Client: The target is a phage tail assembly protein, possibly just one domain of it, and the binder is a nanobody. How does the starting design sit?

Target: MIVTLTKEITVGGEKVKELTIRAPEYDEIAKFGMPFSYSDHGSAKIDMSCTLAYLPVLADIPPSSAKQLLPKDLVTISMQIVGFFTASEVSVS

Starting nanobody: EVQLVESGGGLVQAGDSLRLSCTASGRTSIIYGMAWFRQAPGKEREFVSVISLSDGSTDYADSVRGRFSISADSAKNTVYLQMNSLKPEDTAVYYCAVSNLRSRRYLPTADAYYHWGQGTQVTVSS

The two are predicted to dock like this:
């Protein structure tokens, strides 16, 4: 999954405008857990502390580079991360 | 958190060998790469060598290629740097570092590393 950033960031001395966000693997899920929860009424709440822990690993960038991301890009990436757990299985209205 | 303990530095003569080691207790953090960097007085920190824990591949700075060898001992959670044919130009503080990056694209740069050891001094006299 490719995310185009609102503002470029510096990673390893290079300017980067796009991040590739991969799906998490078993050991990463065991380490970081589920990045969302359900409310009493069934709505999903993003767990941002969890998605931000996943982010550097899944984007293949150092945590220091992840700190350059604007809030709206952090939210966009967090929604993508949650989407690996939820979006592809069942569509029920 | 990752804890990195370096050892093996010292004072040697040109042509001698040294073996540096770095022990990581990183079971609470994800480590996909381990590297050595060095910094001589008055100079910027420079890349020396890296080993990828994803596929076992290695890379070296041109200035040390053929003289230095990096390896890992997974049973001891330890990475080594074997430094042969040492030169006065190799004099520096040597730092161990760990990375969460699987891709080797950024590993020669310091920005790829999220945790660093305290450093061990290597001095090579002529």
């Amino acid at each position: 999954m490719i995310v185009t950033l609102t503002k470029e960031i510096t990673v390893g001395g290079e300017k980067v405008k796009e991040l590739t966000i991969r799906a998490p693997e078993y050991d990463e899920i065991a380490k970081f857990g589920m990045p969302f929860s359900y409310s009493d009424h069934g709505s999903a709440k993003i767990d941002m502390s969890c998605t931000l822990a996943y982010l550097p690993v899944l984007a293949d960038i150092p945590p220091s580079s992840a700190k350059q991301l604007l809030p709206k890009d952090l939210v966009t990436i967090s929604m993508q991360i949650v989407g690996f757990f939820t979006a592809s299985e069942v569509s029920v209205s | 958190e990752v804890q990195l303990v370096e050892s093996g530095g010292g004072l040697v003569q040109a042509g001698d060998s040294l073996r540096l080691s770095c022990t990581a207790s990183g079971r609470t953090s994800i480590i996909y790469g381990m590297a050595w960097f060095r910094q001589a007085p008055g100079k910027e920190r420079e890349f020396v060598s890296v080993i990828s824990l994803s596929d076992g591949s290695t890379d070296y700075a041109d200035s040390v290629r053929g003289r230095f060898s990096i390896s890992a001992d997974s049973a001891k959670n330890t990475v080594y740097l074997q430094m042969n044919s040492l030169k006065p130009e190799d004099t520096a503080v040597y730092y161990c570092a760990v990375s969460n990056l699987r891709s080797r694209r950024y590993l020669p740069t310091a920005d790829a590393y999220y945790h660093w050891g305290q450093g061990t001094q290597v001095t090579v006299s002529s």

Consultant: Structures and outcomes here are all computed, with each mutation judged from a predicted interface rather than a measurement. Numbering runs sequentially along each chain, not by an antibody scheme.

The nanobody's CDR1 meets a target helix: Thr28 makes a backbone hydrogen bond to the target's Lys31, Ile30 rests on its Glu28 and Phe32, and Tyr32 hydrogen-bonds to that same Glu28. In CDR3, Leu101 lies against the target's Asp60, Ile61 and Pro62, while Arg102 and Ser103 make backbone hydrogen bonds with Asp60. Arg102 also forms salt bridges with the target's Glu25 and Glu28, close to its positively charged Arg22. Further along, the binder's Arg105 pairs with Glu14, and its Tyr106 covers Val11 and Gly12.

Client: The first trial combines N100L and R102N in CDR3. What happens?

Consultant: The model finds this design far less likely to bind and cannot place it confidently. The binder's Asn100 only grazes the target's Pro56 and Val57, whereas Arg102 pairs with Glu25 and Glu28. Losing that positive charge is a plausible cause, but the two mutations cannot be separated here.

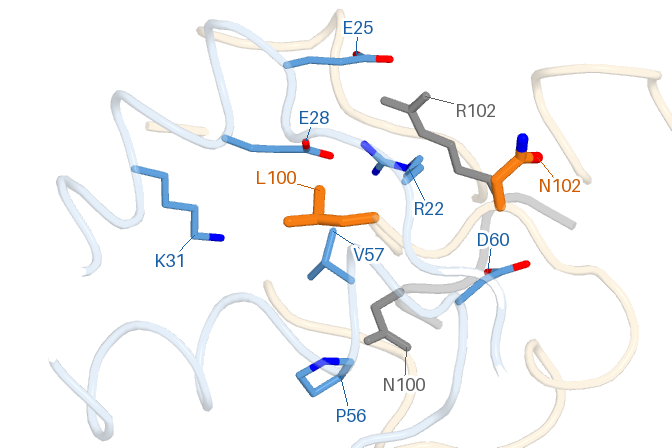
N100L and R102N near the target's Glu25, Glu28, Pro56 and Val57, with old side chains gray, new ones orange and target residues blue. Only one of the repeated predictions is pictured each time, with dashes for its possible hydrogen bonds; the description keeps to bonds found in a majority of the models.

Client: What about N100E on the starting design?

Consultant: Predicted binding becomes far less likely, with no reliable pose. The target's Pro56 and Val57 are nonpolar, so a glutamate there would probably give up water without finding a partner for its charge.

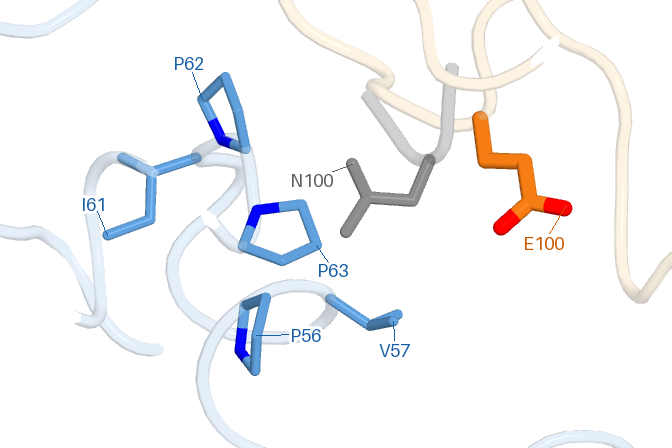
N100E beside the target's Pro56, Val57 and Ile61.

Client: And S103Y?

Consultant: It is less likely to bind, by the model, and its placement is uncertain. The binder's Ser103 makes a backbone hydrogen bond with the target's Asp60. Tyrosine keeps the same backbone atoms, but its bulk may disturb that close approach.

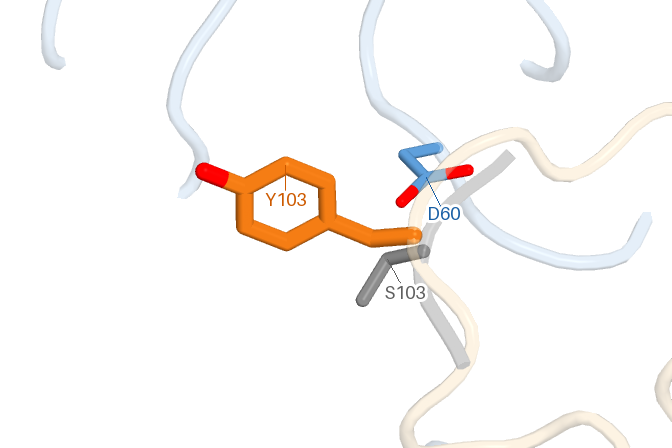
S103Y beside the target's Asp60.

Client: How does L101Y fare?

Consultant: The modelled chance of binding drops sharply, and no convincing complex emerges. The binder's Leu101 fits against the target's Asp60, Ile61 and Pro62. A longer, rigid ring with a polar tip may not fit that space.

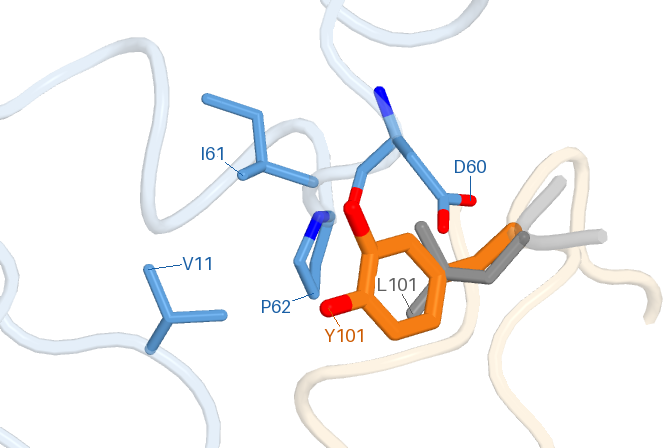
L101Y among the target's Val11, Asp60, Ile61 and Pro62.

Client: What does N100D do?

Consultant: It leaves the nanobody far less likely to bind in the prediction, without a settled pose. Aspartate is about the size of asparagine, which suggests that negative charge beside the target's Pro56 and Val57 is the difficulty, as with glutamate.

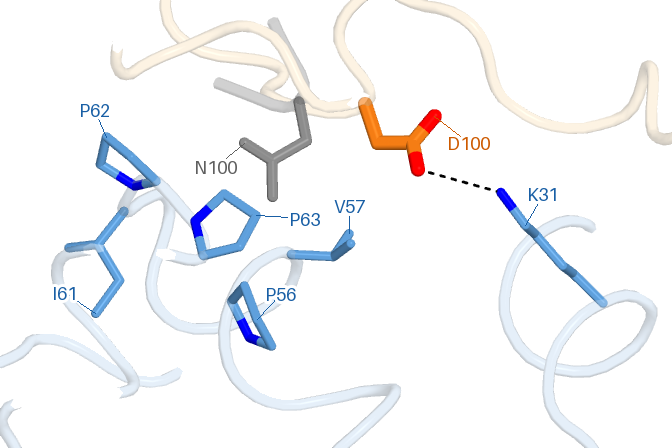
N100D near the target's Lys31, Pro56 and Val57.

Client: What comes of R102L?

Consultant: Binding is less likely, according to the model, which offers no dependable arrangement. Leucine cannot replace the arginine's salt bridges to the target's Glu25 and Glu28. Those attractions seem to outweigh any repulsion from the target's Arg22.

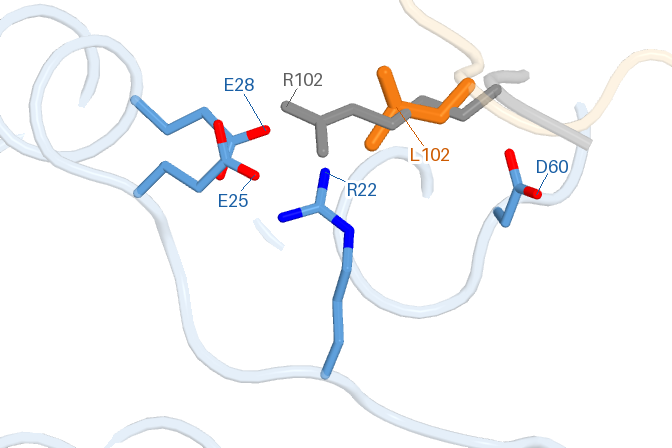
R102L near the target's Arg22, Glu25, Glu28 and Asp60.

Client: Further along CDR3, how about A112E?

Consultant: The model rates it much less likely to bind and loses confidence in the pose. The binder's Ala112 just brushes the target's Pro62. Glutamate may bring too much bulk, as well as charge, next to that nonpolar ring.

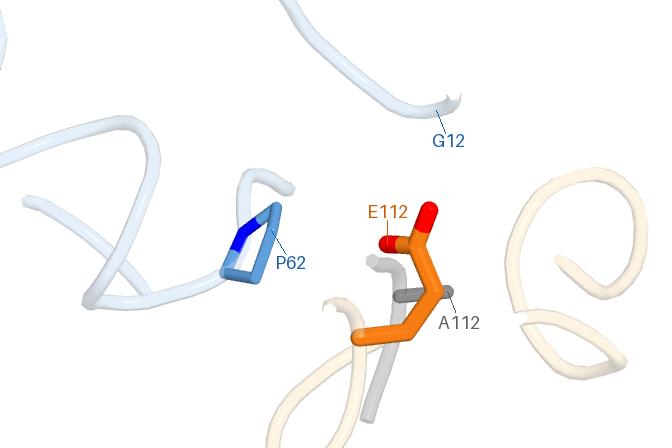
A112E near the target's Gly12 and Pro62.

Client: And A112Y?

Consultant: This too is predicted to be less likely to bind, with no trustworthy placement. Tyrosine is uncharged, so limited room beside the target's Pro62 would account for both replacements of alanine. The starting design remains the best design so far.

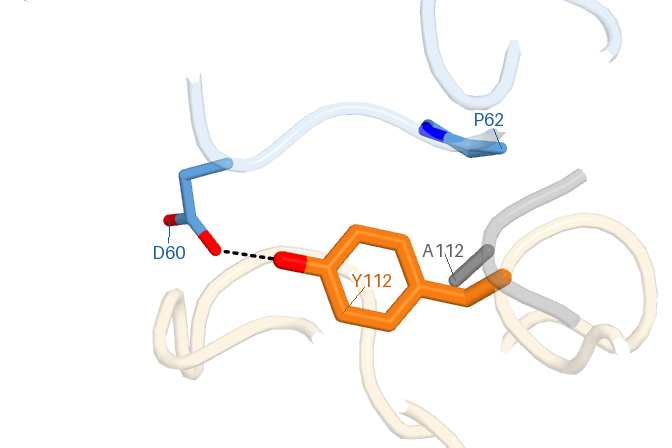
A112Y near the target's Asp60 and Pro62.

Client: What happens with S29N in CDR1 together with N100Y?

Consultant: The pair makes binding more likely, by the model, and is carried forward. The binder's Ser29 only skims the target's Lys31, while Asn29 rests against its Asp27. Tyr100 replaces a glancing contact with packing against the target's Lys31 and Val57, plus a hydrogen bond to Lys31. An uncharged ring plausibly suits this surface, though neither mutation can take sole credit.

Elsewhere, the binder's Ile30, Arg102 and Tyr114 gain packing against Asp27, Arg22 and Val57 respectively, while its Thr28 and Tyr32 lose their hydrogen bonds.

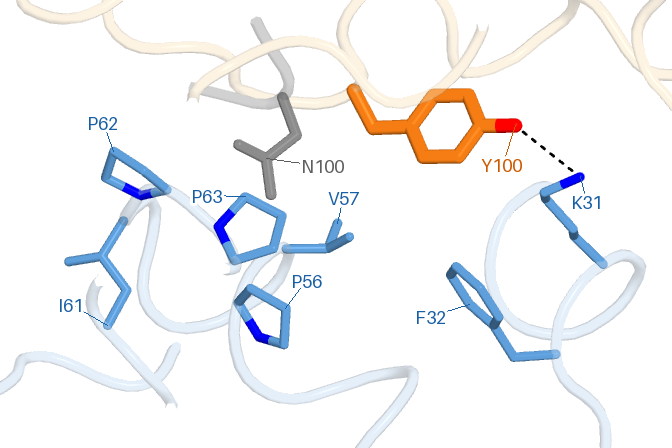
N100Y among the target's Lys31, Phe32, Pro56 and Val57.

Client: Building on that, what do N29D and L101I give?

Consultant: A design predicted to be less likely to bind than the best design so far. The binder's Asp29 still touches the target's Asp27, but now sets like charges together. Ile101 keeps leucine's contacts with Asp60, Ile61 and Pro62. The binder's Tyr32 regains its hydrogen bond to Glu28, and its Tyr114 leaves Val57. Repulsion is a reasonable suspect, but isoleucine's different branching could also matter.

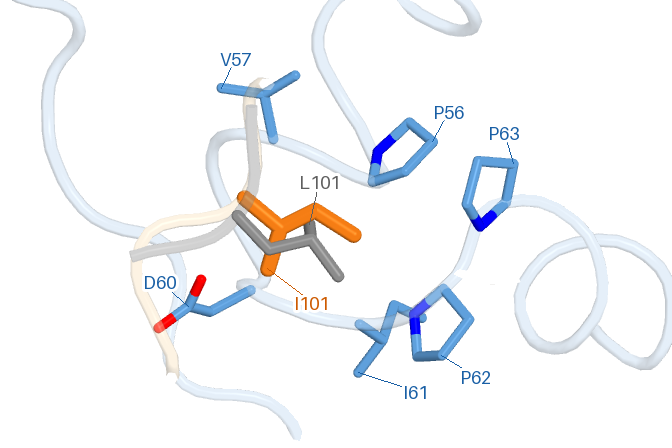
L101I against the target's Asp60, Ile61 and Pro62.

Client: How does Y114G compare?

Consultant: It lowers the predicted likelihood of binding. The binder's Tyr114 lies on the target's Val57 and Pro63, whereas glycine makes no lasting contact. Tyr100 also loses the target's Val57, and Leu101 its Pro62, so the ring may support neighbouring CDR3 contacts as well as its own.

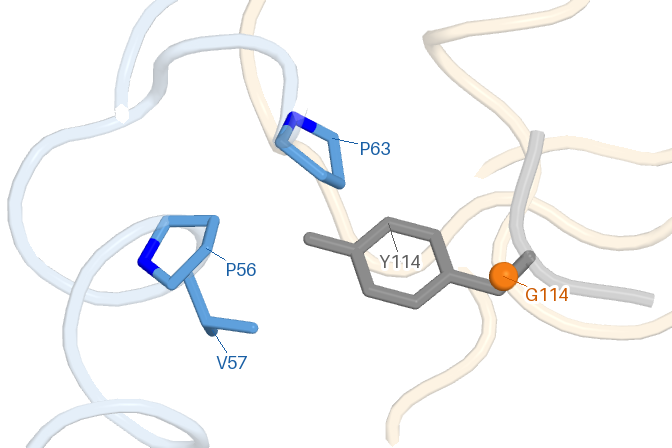
Y114G near the target's Pro56, Val57 and Pro63.

Client: In CDR1, what about R27L?

Consultant: The model considers it far less likely to bind and finds no secure pose. The binder's Arg27 lies against the target's Lys31. Leucine removes a positive charge near that lysine, which might seem helpful, so the contacts do not readily explain the result.

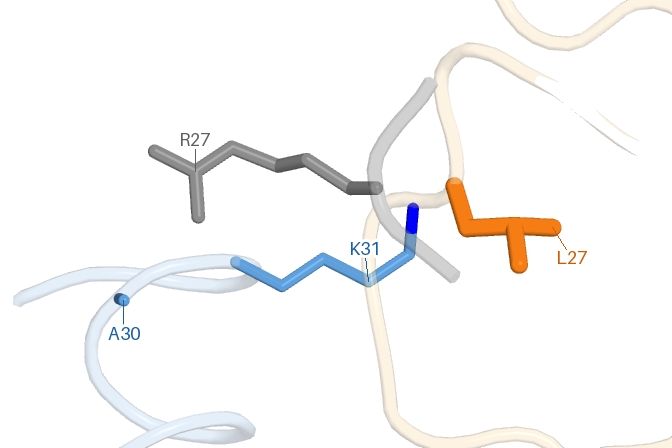
R27L, laid onto the earlier design's pose, near the target's Ala30 and Lys31.

Client: What is the effect of Y106M?

Consultant: Binding becomes less likely in the model. In the best design so far, Tyr106 spans the target's Val11, Gly12 and Pro62. Methionine keeps Val11 and Pro62 but loses Gly12. A flat ring probably covers that glycine better than a narrow, flexible chain does.

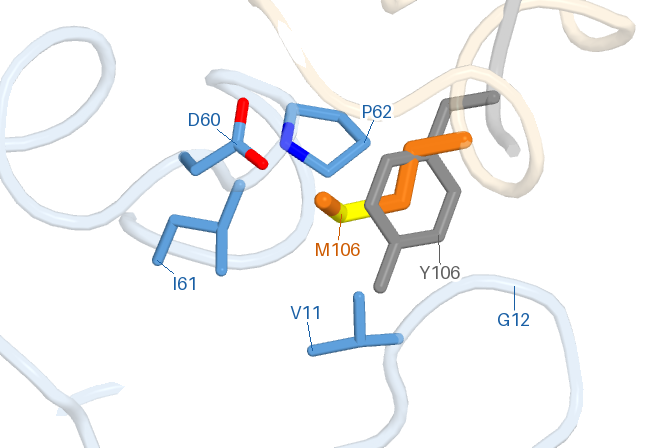
Y106M against the target's Val11, Gly12 and Pro62.

Client: And L101Y combined with S103G?

Consultant: Together they are far less likely to bind, by the model, with no clear placement. Both alter residues that meet the target's Asp60, Leu101 by packing and Ser103 through a backbone hydrogen bond. Glycine's flexibility evidently does not compensate for the tyrosine, and its own effect is unknown.

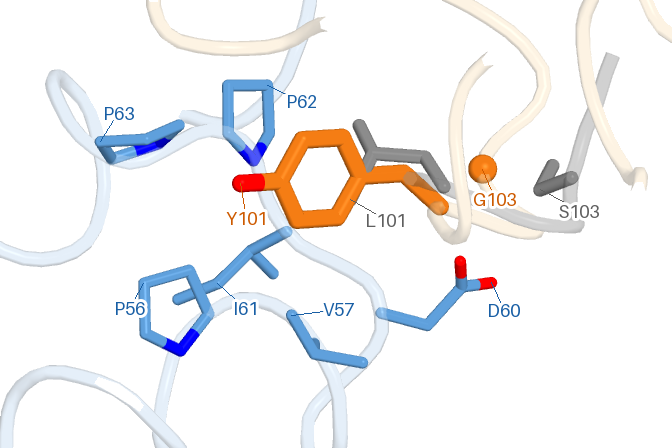
L101Y and S103G near the target's Asp60, Ile61 and Pro62.

Client: How does A112Y do on the best design so far?

Consultant: The predicted chance of binding falls steeply, and the pose is unresolved. Alanine's light touch on the target's Pro62 again seems not to signal room for a ring. The design with Asn29 and Tyr100 stays ahead.

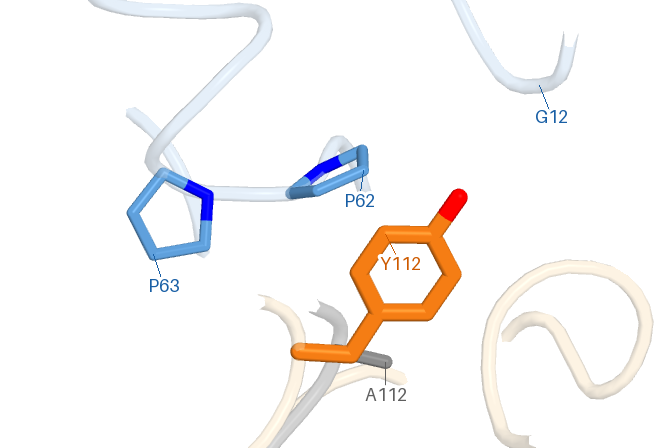
A112Y near the target's Gly12, Pro62 and Pro63.

Client: What does R27W do?

Consultant: It makes the nanobody far more likely to bind, by the model, and is kept. Yet Trp27 has no steady contact with the target, where arginine touched Lys31. The binder's Thr28 now packs against Lys31, Tyr32 hydrogen-bonds to Glu28, and Ser103 gains a hydrogen bond to Asp60. Meanwhile, Tyr100 loses its hydrogen bond to Lys31, and Arg102 loses its packing on Arg22 and its backbone bond to Asp60.

These exchanges do not clearly explain so large a gain. Charge removal alone cannot either, since leucine also removes it. Tryptophan may shape CDR1 in a way leucine does not.

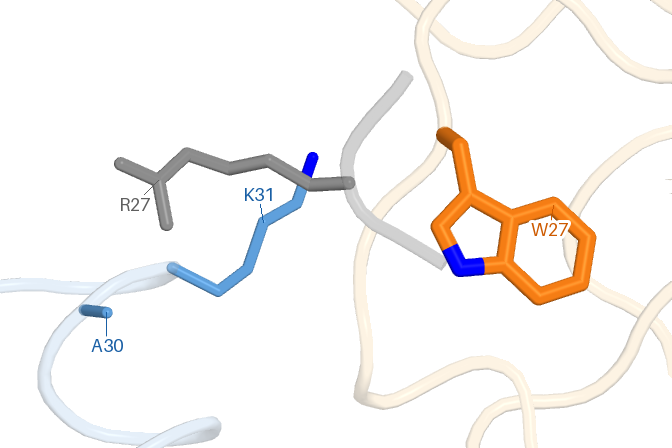
R27W near the target's Ala30 and Lys31.

Client: With Trp27 in place, how does L101Y fare?

Consultant: Against the new best design so far, it is predicted to be much less likely to bind, and no firm pose appears. Leucine's fit against the target's Asp60, Ile61 and Pro62 seems just as intolerant of tyrosine as before.

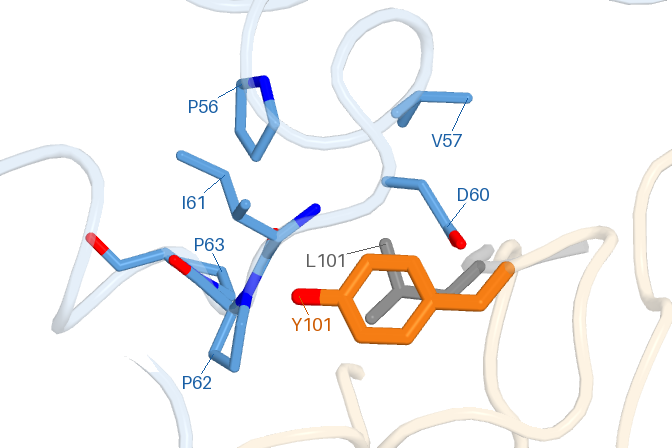
L101Y beside the target's Asp60, Ile61 and Pro62.

Client: And Y114F?

Consultant: The model favors it as more likely to bind, so it is carried forward. The binder's Tyr114 by now touches only the target's Pro63, while phenylalanine reaches Pro56, Val57 and Pro63. Dropping the hydroxyl probably lets the ring settle onto this nonpolar patch. The binder's Arg102 regains its Arg22 packing and backbone bond to Asp60. Tyr32's hydrogen bond to Glu28, Tyr100's packing on Lys31 and Ser103's added bond to Asp60 are lost.

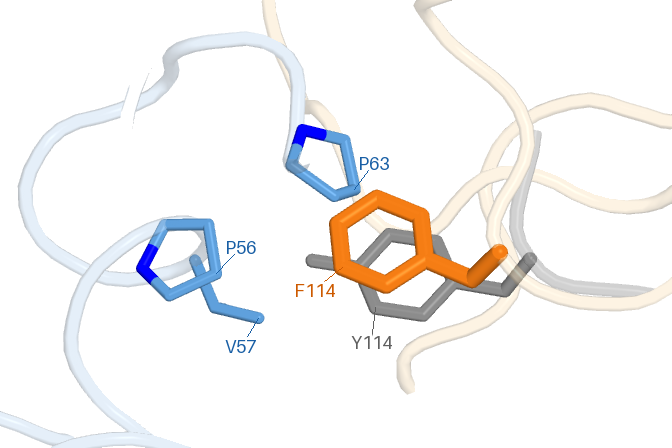
Y114F against the target's Pro56, Val57 and Pro63.

Client: Which design is best overall?

Consultant: The one carrying R27W, S29N, N100Y and Y114F. Its predicted interface is confident, and the model finds it far more likely to bind than the starting design.

Final nanobody: EVQLVESGGGLVQAGDSLRLSCTASGWTNIIYGMAWFRQAPGKEREFVSVISLSDGSTDYADSVRGRFSISADSAKNTVYLQMNSLKPEDTAVYYCAVSYLRSRRYLPTADAYFHWGQGTQVTVSS

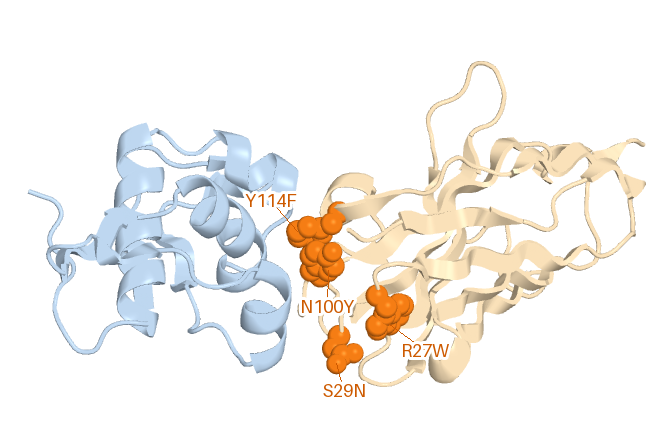
The whole final complex, with the target pale blue, the binder pale orange and side chains that differ from the start as orange spheres.

Client: So what does this target want from a binder?

Consultant: The predictions favor nonpolar packing flanked by matched charges. On the binder, that means Leu101 against the target's Asp60 to Pro62, and aromatic rings around it: Tyr100 on Phe32 and Val57, Tyr106 on Val11, Gly12 and Pro62, and Phe114 on Pro56, Val57 and Pro63. They favor positive Arg102 facing Glu25 and Glu28, with small Ser103 beside Asp60. Arg105 keeps its salt bridge to Glu14, though no trial tests it.

In CDR1, Thr28, Asn29 and Ile30 meet the target's helix from Asp27 to Phe32, and Trp27 is favored, apparently for an indirect role. The predictions argue against acidic residues at binder position 100 and perhaps 29, tyrosine at 101 or 103, larger side chains at 112, leucine at 27, and removing the charge at 102 or the rings at 106 and 114.